The target is an HTH crp-type domain-containing protein from Sphingomonadales.

Target sequence: MLRKLSKRTALSNIEREALLSLPSRSAAFDRGAYMVREGDKVETCYALVNGFAYRQKMAGSGARQILSIHLRGDMVDLQNSLLDVADHSVQALTRVEAVSIPRKAVIDLAAEHPNIARALWRDTLIDGSIFREWMLNIGQRDAHQRIAHLFCELAVRQEAADMCEGPNFAWPMTQEQIGDATGLTSVHVNRTVQRMRGEGLINTANQTVTIEDWPALQAAADFSRAYLHLPEARAEGR

Starting binder: SGEEEEIRREAYRMYKRLQRLLGRANDRIRRNGGDPKEAILIVFLMMLAQLAAVEGDDELLDDIEEIIDEME

This is the structural model for those sequences.
């Protein structure tokens, strides 16, 4: 017991001091700015403080695919701590405030602190889980399901990040960007969103979405939050 | 049955504790995100807290909570 308490205290203090010693810098990005360009030799990692960012990749045709959305508390480009070259781009979806950390500092931190290494590893696995759900979404769900699912995911993630209260959450994506995330044209997106409004599932105004009927939206989306691995155990809900 | 229910209850307690801690952490980063050292500390503490909660490590959560308390 005493060894356990001493070990716990020493580890926490060492980790705190290591984190506070990181050579960090404030960074800001205007809407649409590249935080990371595909092909860049990357020497920094970013943590989001405010705003939204997205990962994207261009096909040879020039068509864009949005691969994920990121928000406050996310580390974007964490994979660059161990990979030398960016294999996709990260762009600001809104104005972004971020903190940059040298890639080497992240590597050294993980090498010295097993709990930090495990936490970073878990974070990467969750990203992979989300990418797999987006693949299922695009590959097997219809347009109404895809768009409803995207609404559900962003609502749940913003609630977990303490970015909204109740049924209202930020929706900074254009219809073209929703199309780029879901493999749909912007015309098809618009038609589907209007249908969802008419069904009483959502309402949209001023870059905000209100979920009018969560159980119905969840069912329409074929949505289950299990793939997000969020802290709250689902003792009651599915 | 009784043991299974107790395990579920304890898991739920842990996730409720984590939810409250993450709420405090997110509120602080929202208010104080202009200080890069504080912001990065909170981001890593949030990741560590999630790991600790999954593993049932109340001691690590105690340490994280103390650090957040001291940032006042």
């Amino acid at each position: 017991m005493l060894r356990k308490l001493s070990k716990r205290t020493a580890l926490s203090n060492i980790e705190r001091e290591a984190l506070l010693s990181l050579p960090s810098r404030s960074a800001a990005f205007d809407r649409g700015a590249y935080m990371v360009r595909e092909g860049d030799k990357v020497e920094t990692c970013y943590a989001l403080v405010n705003g939204f960012a997205y990962r994207q990749k261009m096909a040879g045709s020039g068509a864009r695919q949005i691969l994920s959305i990121h928000l406050r508390g996310d580390m974007v480009d964490l994979q660059n701590s161990l990979l030398d070259v960016a294999d996709h781009s990260v762009q600001a979806l809104t104005r972004v405030e971020a903190v940059s950390i040298p890639r080497k500092a992240v590597i050294d931190l993980a090498a010295e602190h097993p709990n930090i290494a495990r936490a970073l590893w878990r974070d990467t696995l969750i990203d992979g889980s989300i990418f797999r759900e987006w693949m299922l979404n695009i590959g097997q769900r219809d347009a109404h399901q895809r768009i409803a699912h995207l609404f559900c995911e962003l609502a749940v993630r913003q609630e977990a990040a303490d970015m909204c209260e109740g049924p209202n959450f930020a929706w900074p994506m254009t219809q073209e960007q929703i199309g780029d995330a879901t493999g749909l044209t912007s015309v098809h997106v618009n038609r589907t969103v209007q249908r969802m409004r008419g069904e009483g599932l959502i309402n949209t105004a001023n870059q905000t979405v209100t979920i009018e009927d969560w159980p119905a939206l969840q069912a329409a989306a074929d949505f289950s939050r299990a793939y997000l691995h969020l802290p709250e155990a689902r003792a009651e809900g599915r | 049955s009784g043991e299974e229910e107790e395990i579920r209850r304890e898991a739920y307690r842990m996730y409720k504790r984590l939810q409250r801690l993450l709420g405090r952490a997110n509120d602080r980063i929202r208010r104080n995100g202009g200080d890069p050292k504080e912001a990065i500390l909170i981001v890593f503490l949030m990741m560590l807290a999630q790991l600790a909660a999954v593993e049932g490590d109340d001691e690590l959560l105690d340490d994280i909570e103390e650090i957040i308390d001291e940032m006042e």

Every gain, loss and tie we discuss is a computed estimate rather than a measurement, and so is every structure.

## Mutant 1

We begin in the binder's first helix, with Q19M, G23A and I29M. Predicted binding is stronger, and this mutant becomes the reference, the design we build on and compare against. The contacts don't tell us why: M29 rests against the target's V49 and R72 as isoleucine did, position 23 still grazes target D162, and position 19 has no lasting partner.

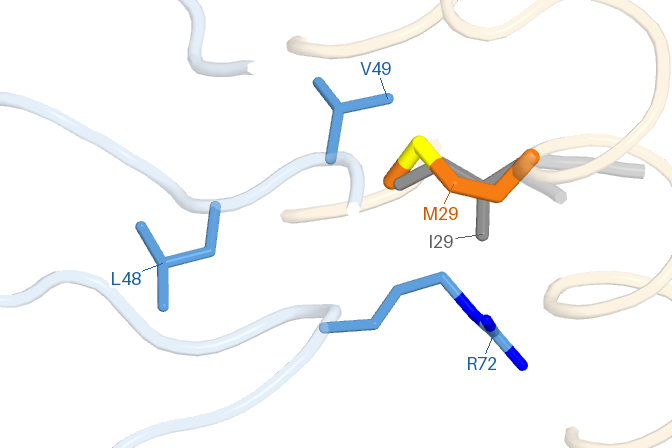
I29M beside target V49 and R72, with the old side chain gray, the new one orange and target residues blue. Dashes in these pictures mark polar contacts in a single prediction; some don't hold up in repeat predictions, and the text doesn't count them.

## Mutant 2

With G33A, F44I and I67M, predicted binding is about the same, so the reference stays. In helix 2, binder F44 fills a hydrophobic patch including target L19, M75, I116 and L120; the smaller isoleucine keeps only L19. Meanwhile, M67 in helix 3 extends to target L19 and L20, which may compensate. Loop position 33 remains peripheral.

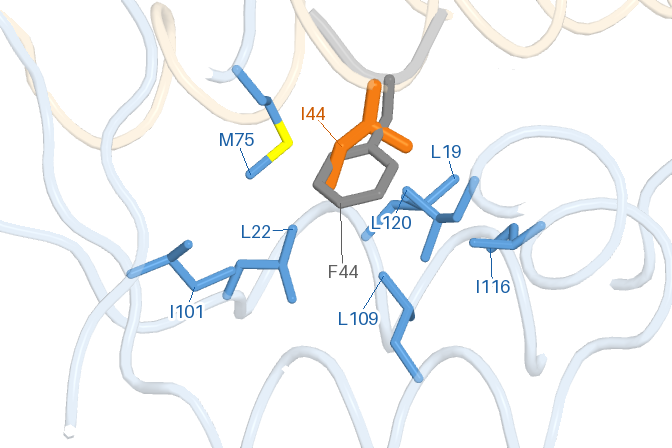
F44I among target L19, M75, I116 and L120.

## Mutant 3

Now take L41V, D63N and E70K. Predicted binding is weaker, and we discard them. The shorter valine no longer reaches target R16, and N63 loses contact with target R8 and the hydrogen bond to S12. Lysine at 70 replaces a salt bridge to target R16 with a like charge. This basic stretch of the target probably prefers acidic partners.

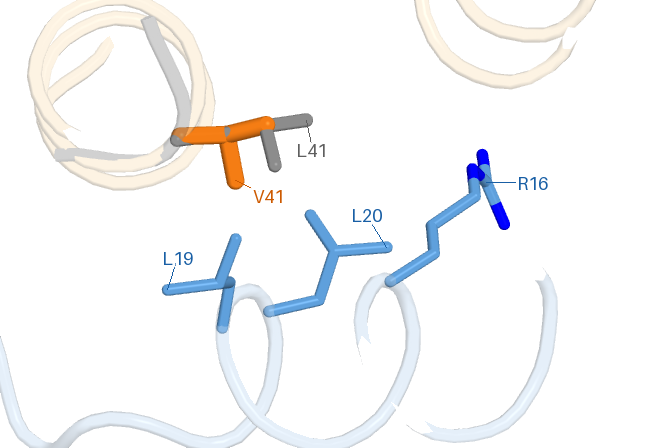
L41V beside target R16, L19 and L20.

## Mutant 4

Y15W, A23H and L48A together leave predicted binding essentially unchanged, and the reference stands. The binder shifts: W15 keeps target P231 but trades E232 and A233 for A160 and L230, while H23 hydrogen-bonds to target R72. Alanine at 48 gives up the leucine's contacts with target N115 and I116. Gains and losses may cancel.

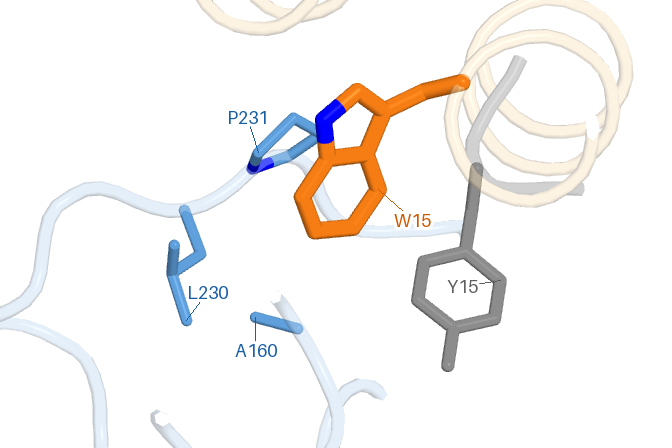
Y15W near target A160, L230 and P231, with the old binder laid onto the new pose.

## Mutant 5

Next come Y12L, E55V and E70D, one in each helix. Predicted binding is far weaker, so none is kept. The mutant cannot be placed reliably, and we can reason only from the reference. There, Y12 touches target A233, while E55 and E70 form salt bridges with target R118 and R16. Disturbing any of these could contribute.

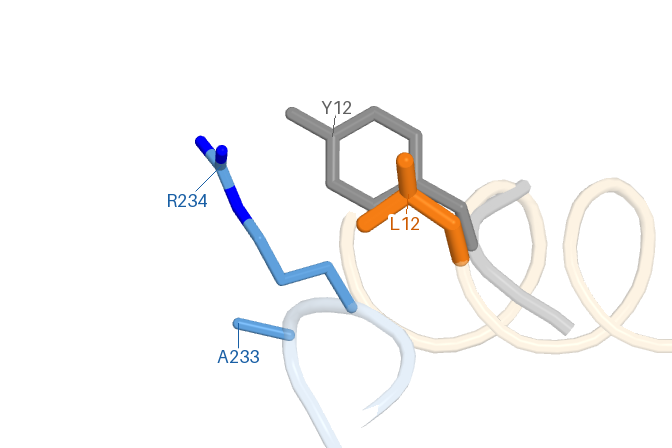
Y12L near target A233 and R234, with the mutant laid onto the reference pose.

## Mutant 6

Combining R8E, R30M and L48I gives weaker predicted binding, and we keep the reference. Binder R30, though close to the target's positive R72, makes a salt bridge and a hydrogen bond with target D162; methionine makes neither. The branched I48 only skims target N115 and I116. Either loss seems likelier to matter than position 8, which hardly made contact.

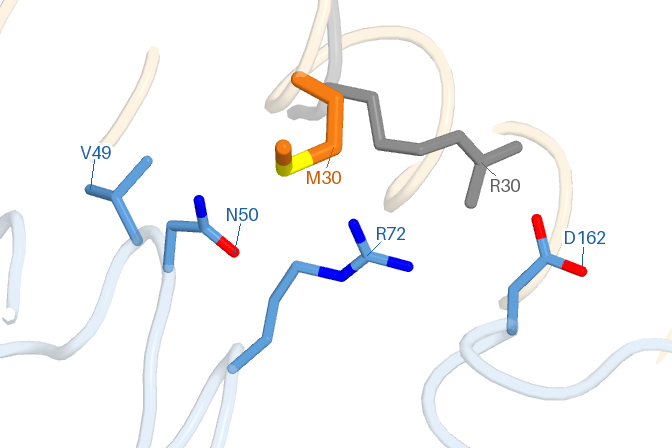
R30M among target N50, R72 and D162.

## Mutant 7

Here is a single change, N32D, in the loop after helix 1. Predicted binding is stronger, giving us a new reference. Neither side chain holds on to the target, so the effect appears indirect. The binder repositions: its Y12 gains target P231 and E232, and its K16 hydrogen-bonds to the backbone of target E159, while its Y15 and L18 give up contacts.

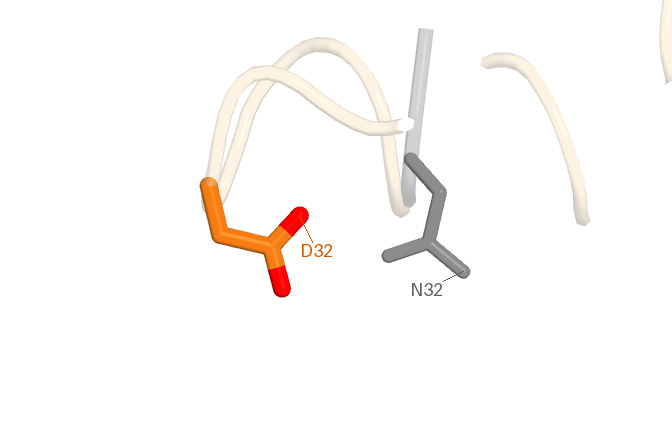
N32D, with the old binder laid onto the new pose and no target residue close enough to draw.

## Mutant 8

What about N26Q, L51K and E55K? Predicted binding is much weaker, and we drop them. Q26 preserves a hydrogen bond to target E97, and K51 adds one to target N115. But K55 loses the salt bridge to target R118, and both lysines bring positive charge toward that arginine, a plausible source of the penalty.

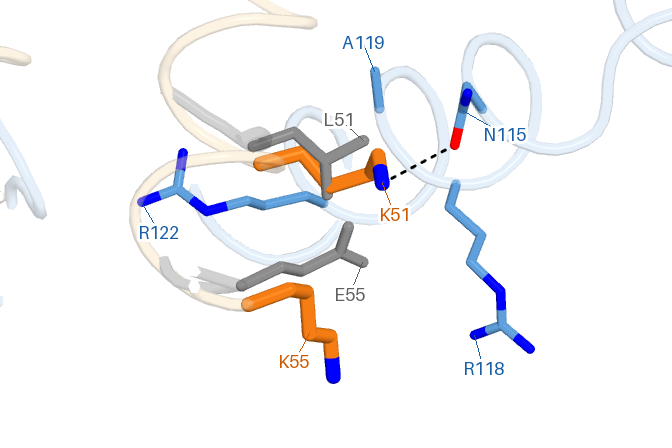
L51K and E55K near target N115, R118 and A119.

## Mutant 9

I40Y, F44Y and E55W all enlarge side chains in helix 2. The predicted binding is far weaker, so the reference holds. Y40 reaches target L19 and M75, which binder F44 used to cover. Y44 hydrogen-bonds to the backbone of target I116 but loses M75, L109 and L120, suggesting crowding or a poorly suited hydroxyl. W55 touches target R118 but cannot pair with its charge.

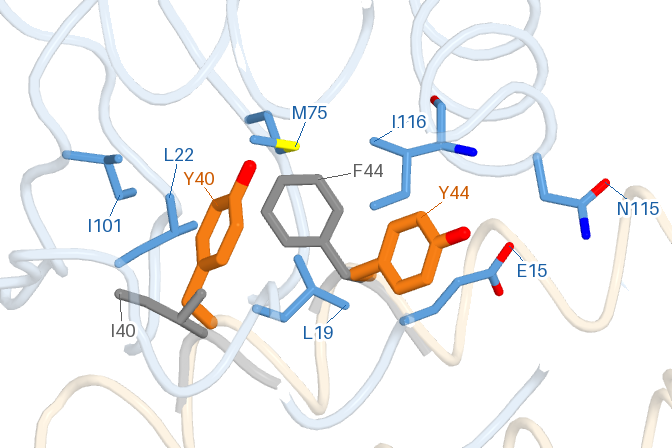
I40Y and F44Y among target L19, M75, I101 and I116.

## Mutant 10

M19Q restores the starting glutamine. Predicted binding is weaker, so methionine stays. In the current reference, M19 lies against target R72 and A161. The more polar glutamine finds no steady partner, and the binder shifts, losing the contacts its Y12 and K16 gained with N32D. Methionine may help hold that arrangement.

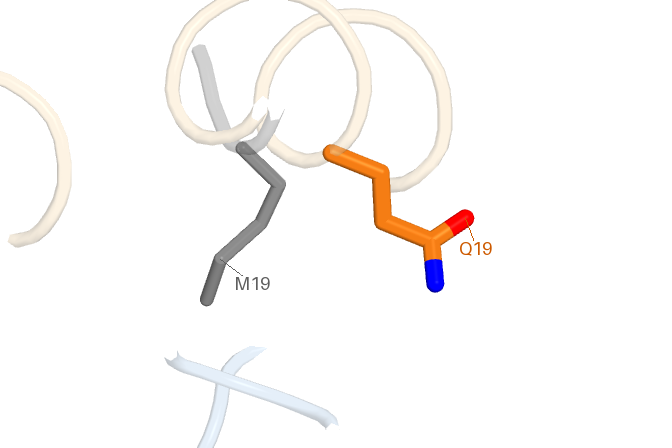
M19Q, with the old binder laid onto the new pose and no target residue near enough to show.

## Mutant 11

E59P, in helix 3, makes little difference to predicted binding and is not adopted. Glutamate touches target R8 and hydrogen-bonds to it through the binder's backbone. Proline loses both interactions, so they appear dispensable here.

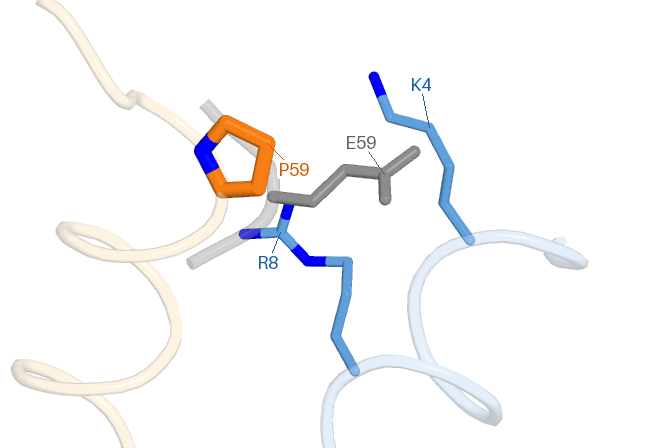
E59P near target K4 and R8.

## Mutant 12

With Y12M, A39W and L48S, predicted binding is far weaker, and we set them aside. No trustworthy pose emerges. In the reference, Y12 lies along target P231 to A233, and L48 against target N115, I116 and A119. Losing the ring, making position 48 polar, or forcing tryptophan in beside target V49 and V99 could each be responsible.

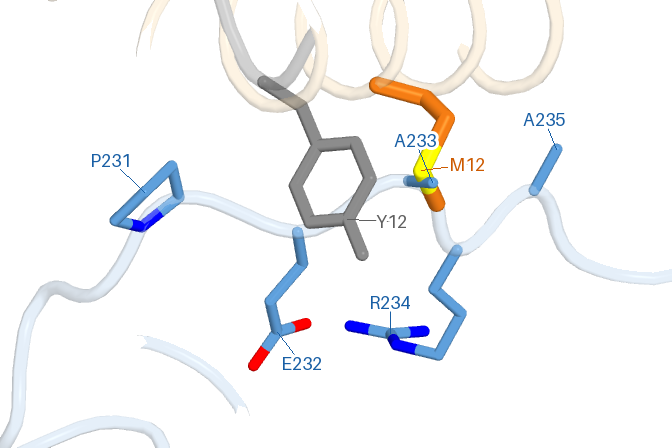
Y12M near target P231, E232 and A233, with the mutant laid onto the reference pose.

## Mutant 13

Near the start of helix 1 we have E5Y. Predicted binding stays level, and the reference is retained. Tyrosine settles against target R234 and A235, which glutamate only brushed. Extra contact near the end of the target's chain seems to add little.

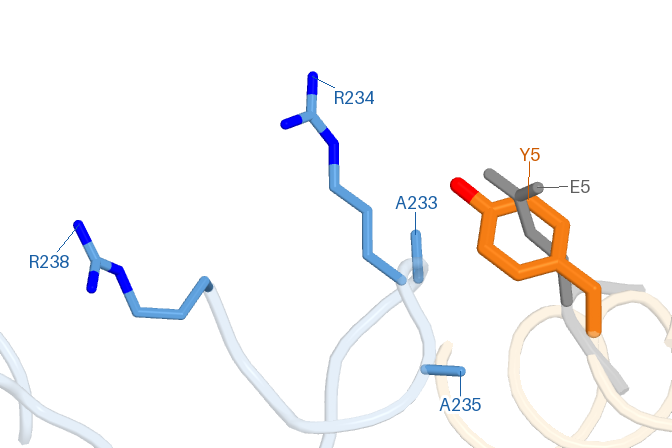
E5Y beside target R234 and A235.

## Mutant 14

Binder R8E now returns alone. Predicted binding is about the same, so arginine remains. The glutamate turns a glancing contact with target R234 into a salt bridge, but binder K16 loses its own with target D162, perhaps an even trade. This points toward the other changes in mutant 6, although the reference has moved since.

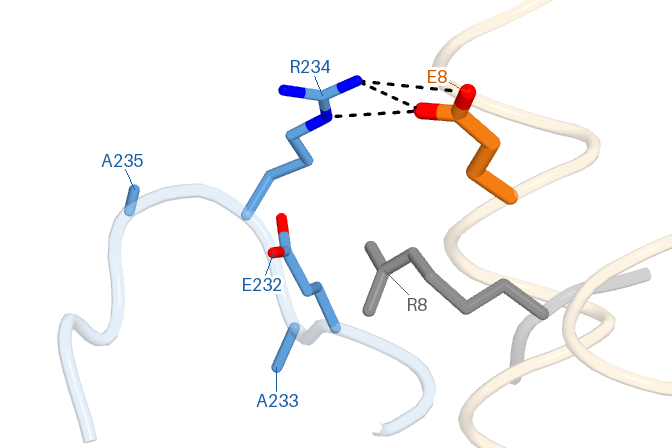
Binder R8E near target E232, R234 and A235.

## Mutant 15

E10R, N26G and R30K all fall in helix 1. Predicted binding becomes stronger, and all three enter the reference. Positions 26 and 30 exchange polar interactions with target E97 for contact with N50, glycine through a backbone hydrogen bond. Binder M29 gains target E97, and binder G33 hydrogen-bonds to target S26. Removing a side chain may allow a closer fit, but no change is isolated, including R10, which has no stable target partner.

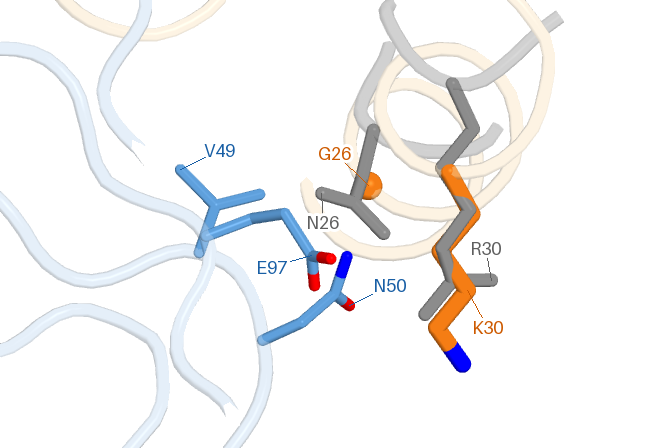
N26G and R30K beside target V49, N50 and E97.

## Mutant 16

M19Q, M29I and L60M leave predicted binding roughly where it was, so we carry none forward. Q19 retains only target A161, I29 keeps just target V49 and E97, and M60 firms up contact with target N115. Since M19Q alone was costly earlier, either its cost depends on the surroundings or something here offsets it.

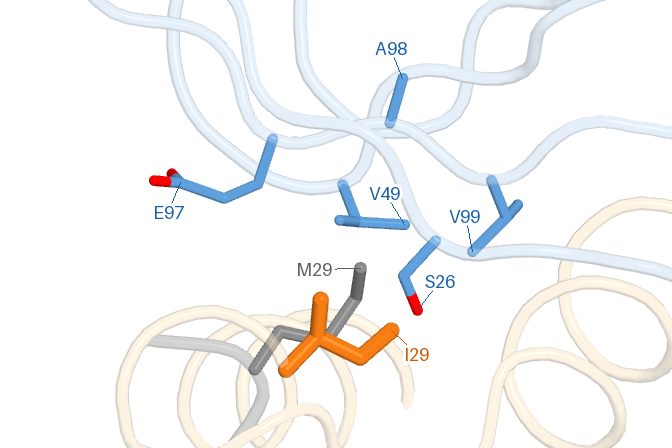
M29I among target S26, V49, E97 and V99.

## Mutant 17

For M29V alone, predicted binding is neither clearly stronger nor weaker, and methionine stays. Valine still meets target V49 and E97 but falls short of S26, A98 and V99. A smaller hydrophobic side chain apparently suffices.

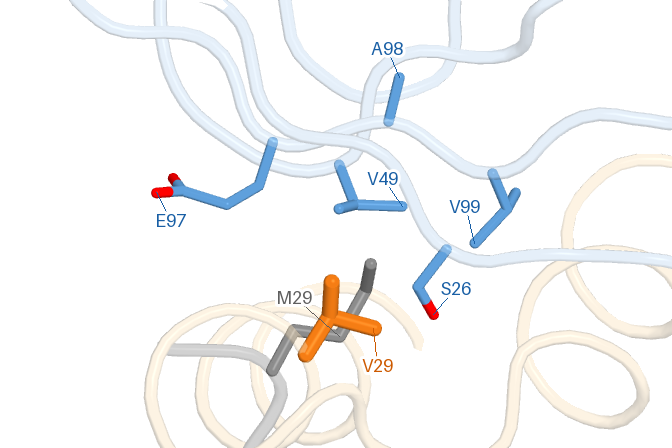
M29V among target S26, V49, E97 and V99.

## Mutant 18

Consider L21R, G26M and V43I. Predicted binding is weaker, leaving the reference in place. Position 21 stays off the interface. M26 adds side-chain contacts but loses the backbone hydrogen bond to target N50, and binder M29 lets go of target S26 and V49. In helix 2, I43 keeps target M75 but loses A47. Added bulk may fit poorly at either site.

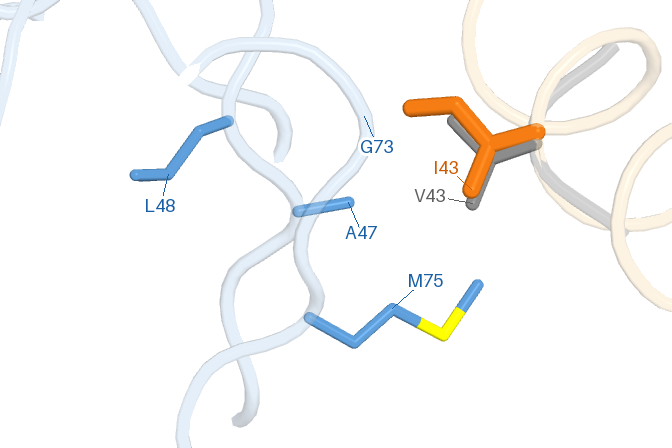
V43I beside target A47, G73 and M75.

## What the predictions favor

The best design overall is mutant 15, with far stronger predicted binding than the start and a confidently modelled interface. It carries E10R, Q19M, G23A, N26G, I29M, R30K and N32D.

Final binder: SGEEEEIRRRAYRMYKRLMRLLARAGDRMKRDGGDPKEAILIVFLMMLAQLAAVEGDDELLDDIEEIIDEME

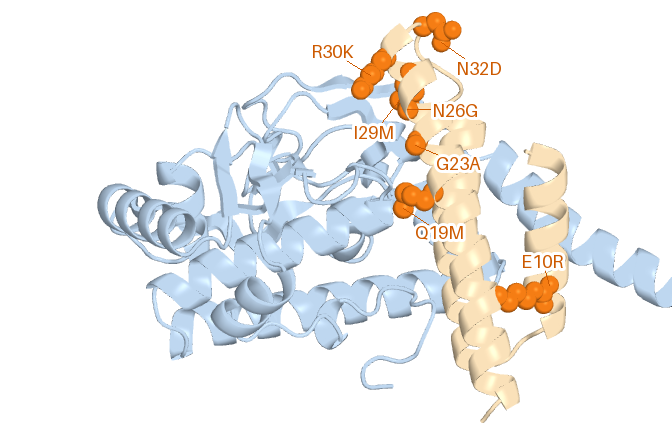
The final complex, with the target pale blue, the binder pale orange and side chains that differ from the start as orange spheres.

So what does this target want? The predictions favor a hydrophobic face on helix 2, where binder I40, L41, V43, F44, M47, L48 and L51 cover the surface around target L19, M75 and I116. They favor acidic residues around that face, with binder E55, D63 and E70 meeting target R118, R8 and R16.

Along helix 1, they favor tyrosine at 12 against target P231 to A233, methionine at 19 near target R72, glycine at 26 together with lysine at 30 beside target N50, and a hydrophobic residue at 29. Aspartate at 32 helps without direct contact.

They argue against lysines facing the target's arginines, extra bulk around binder positions 26 and 39 to 44, and replacing binder Y12 or E55. Those warnings all come from combined changes, so the blame on any one position remains an inference.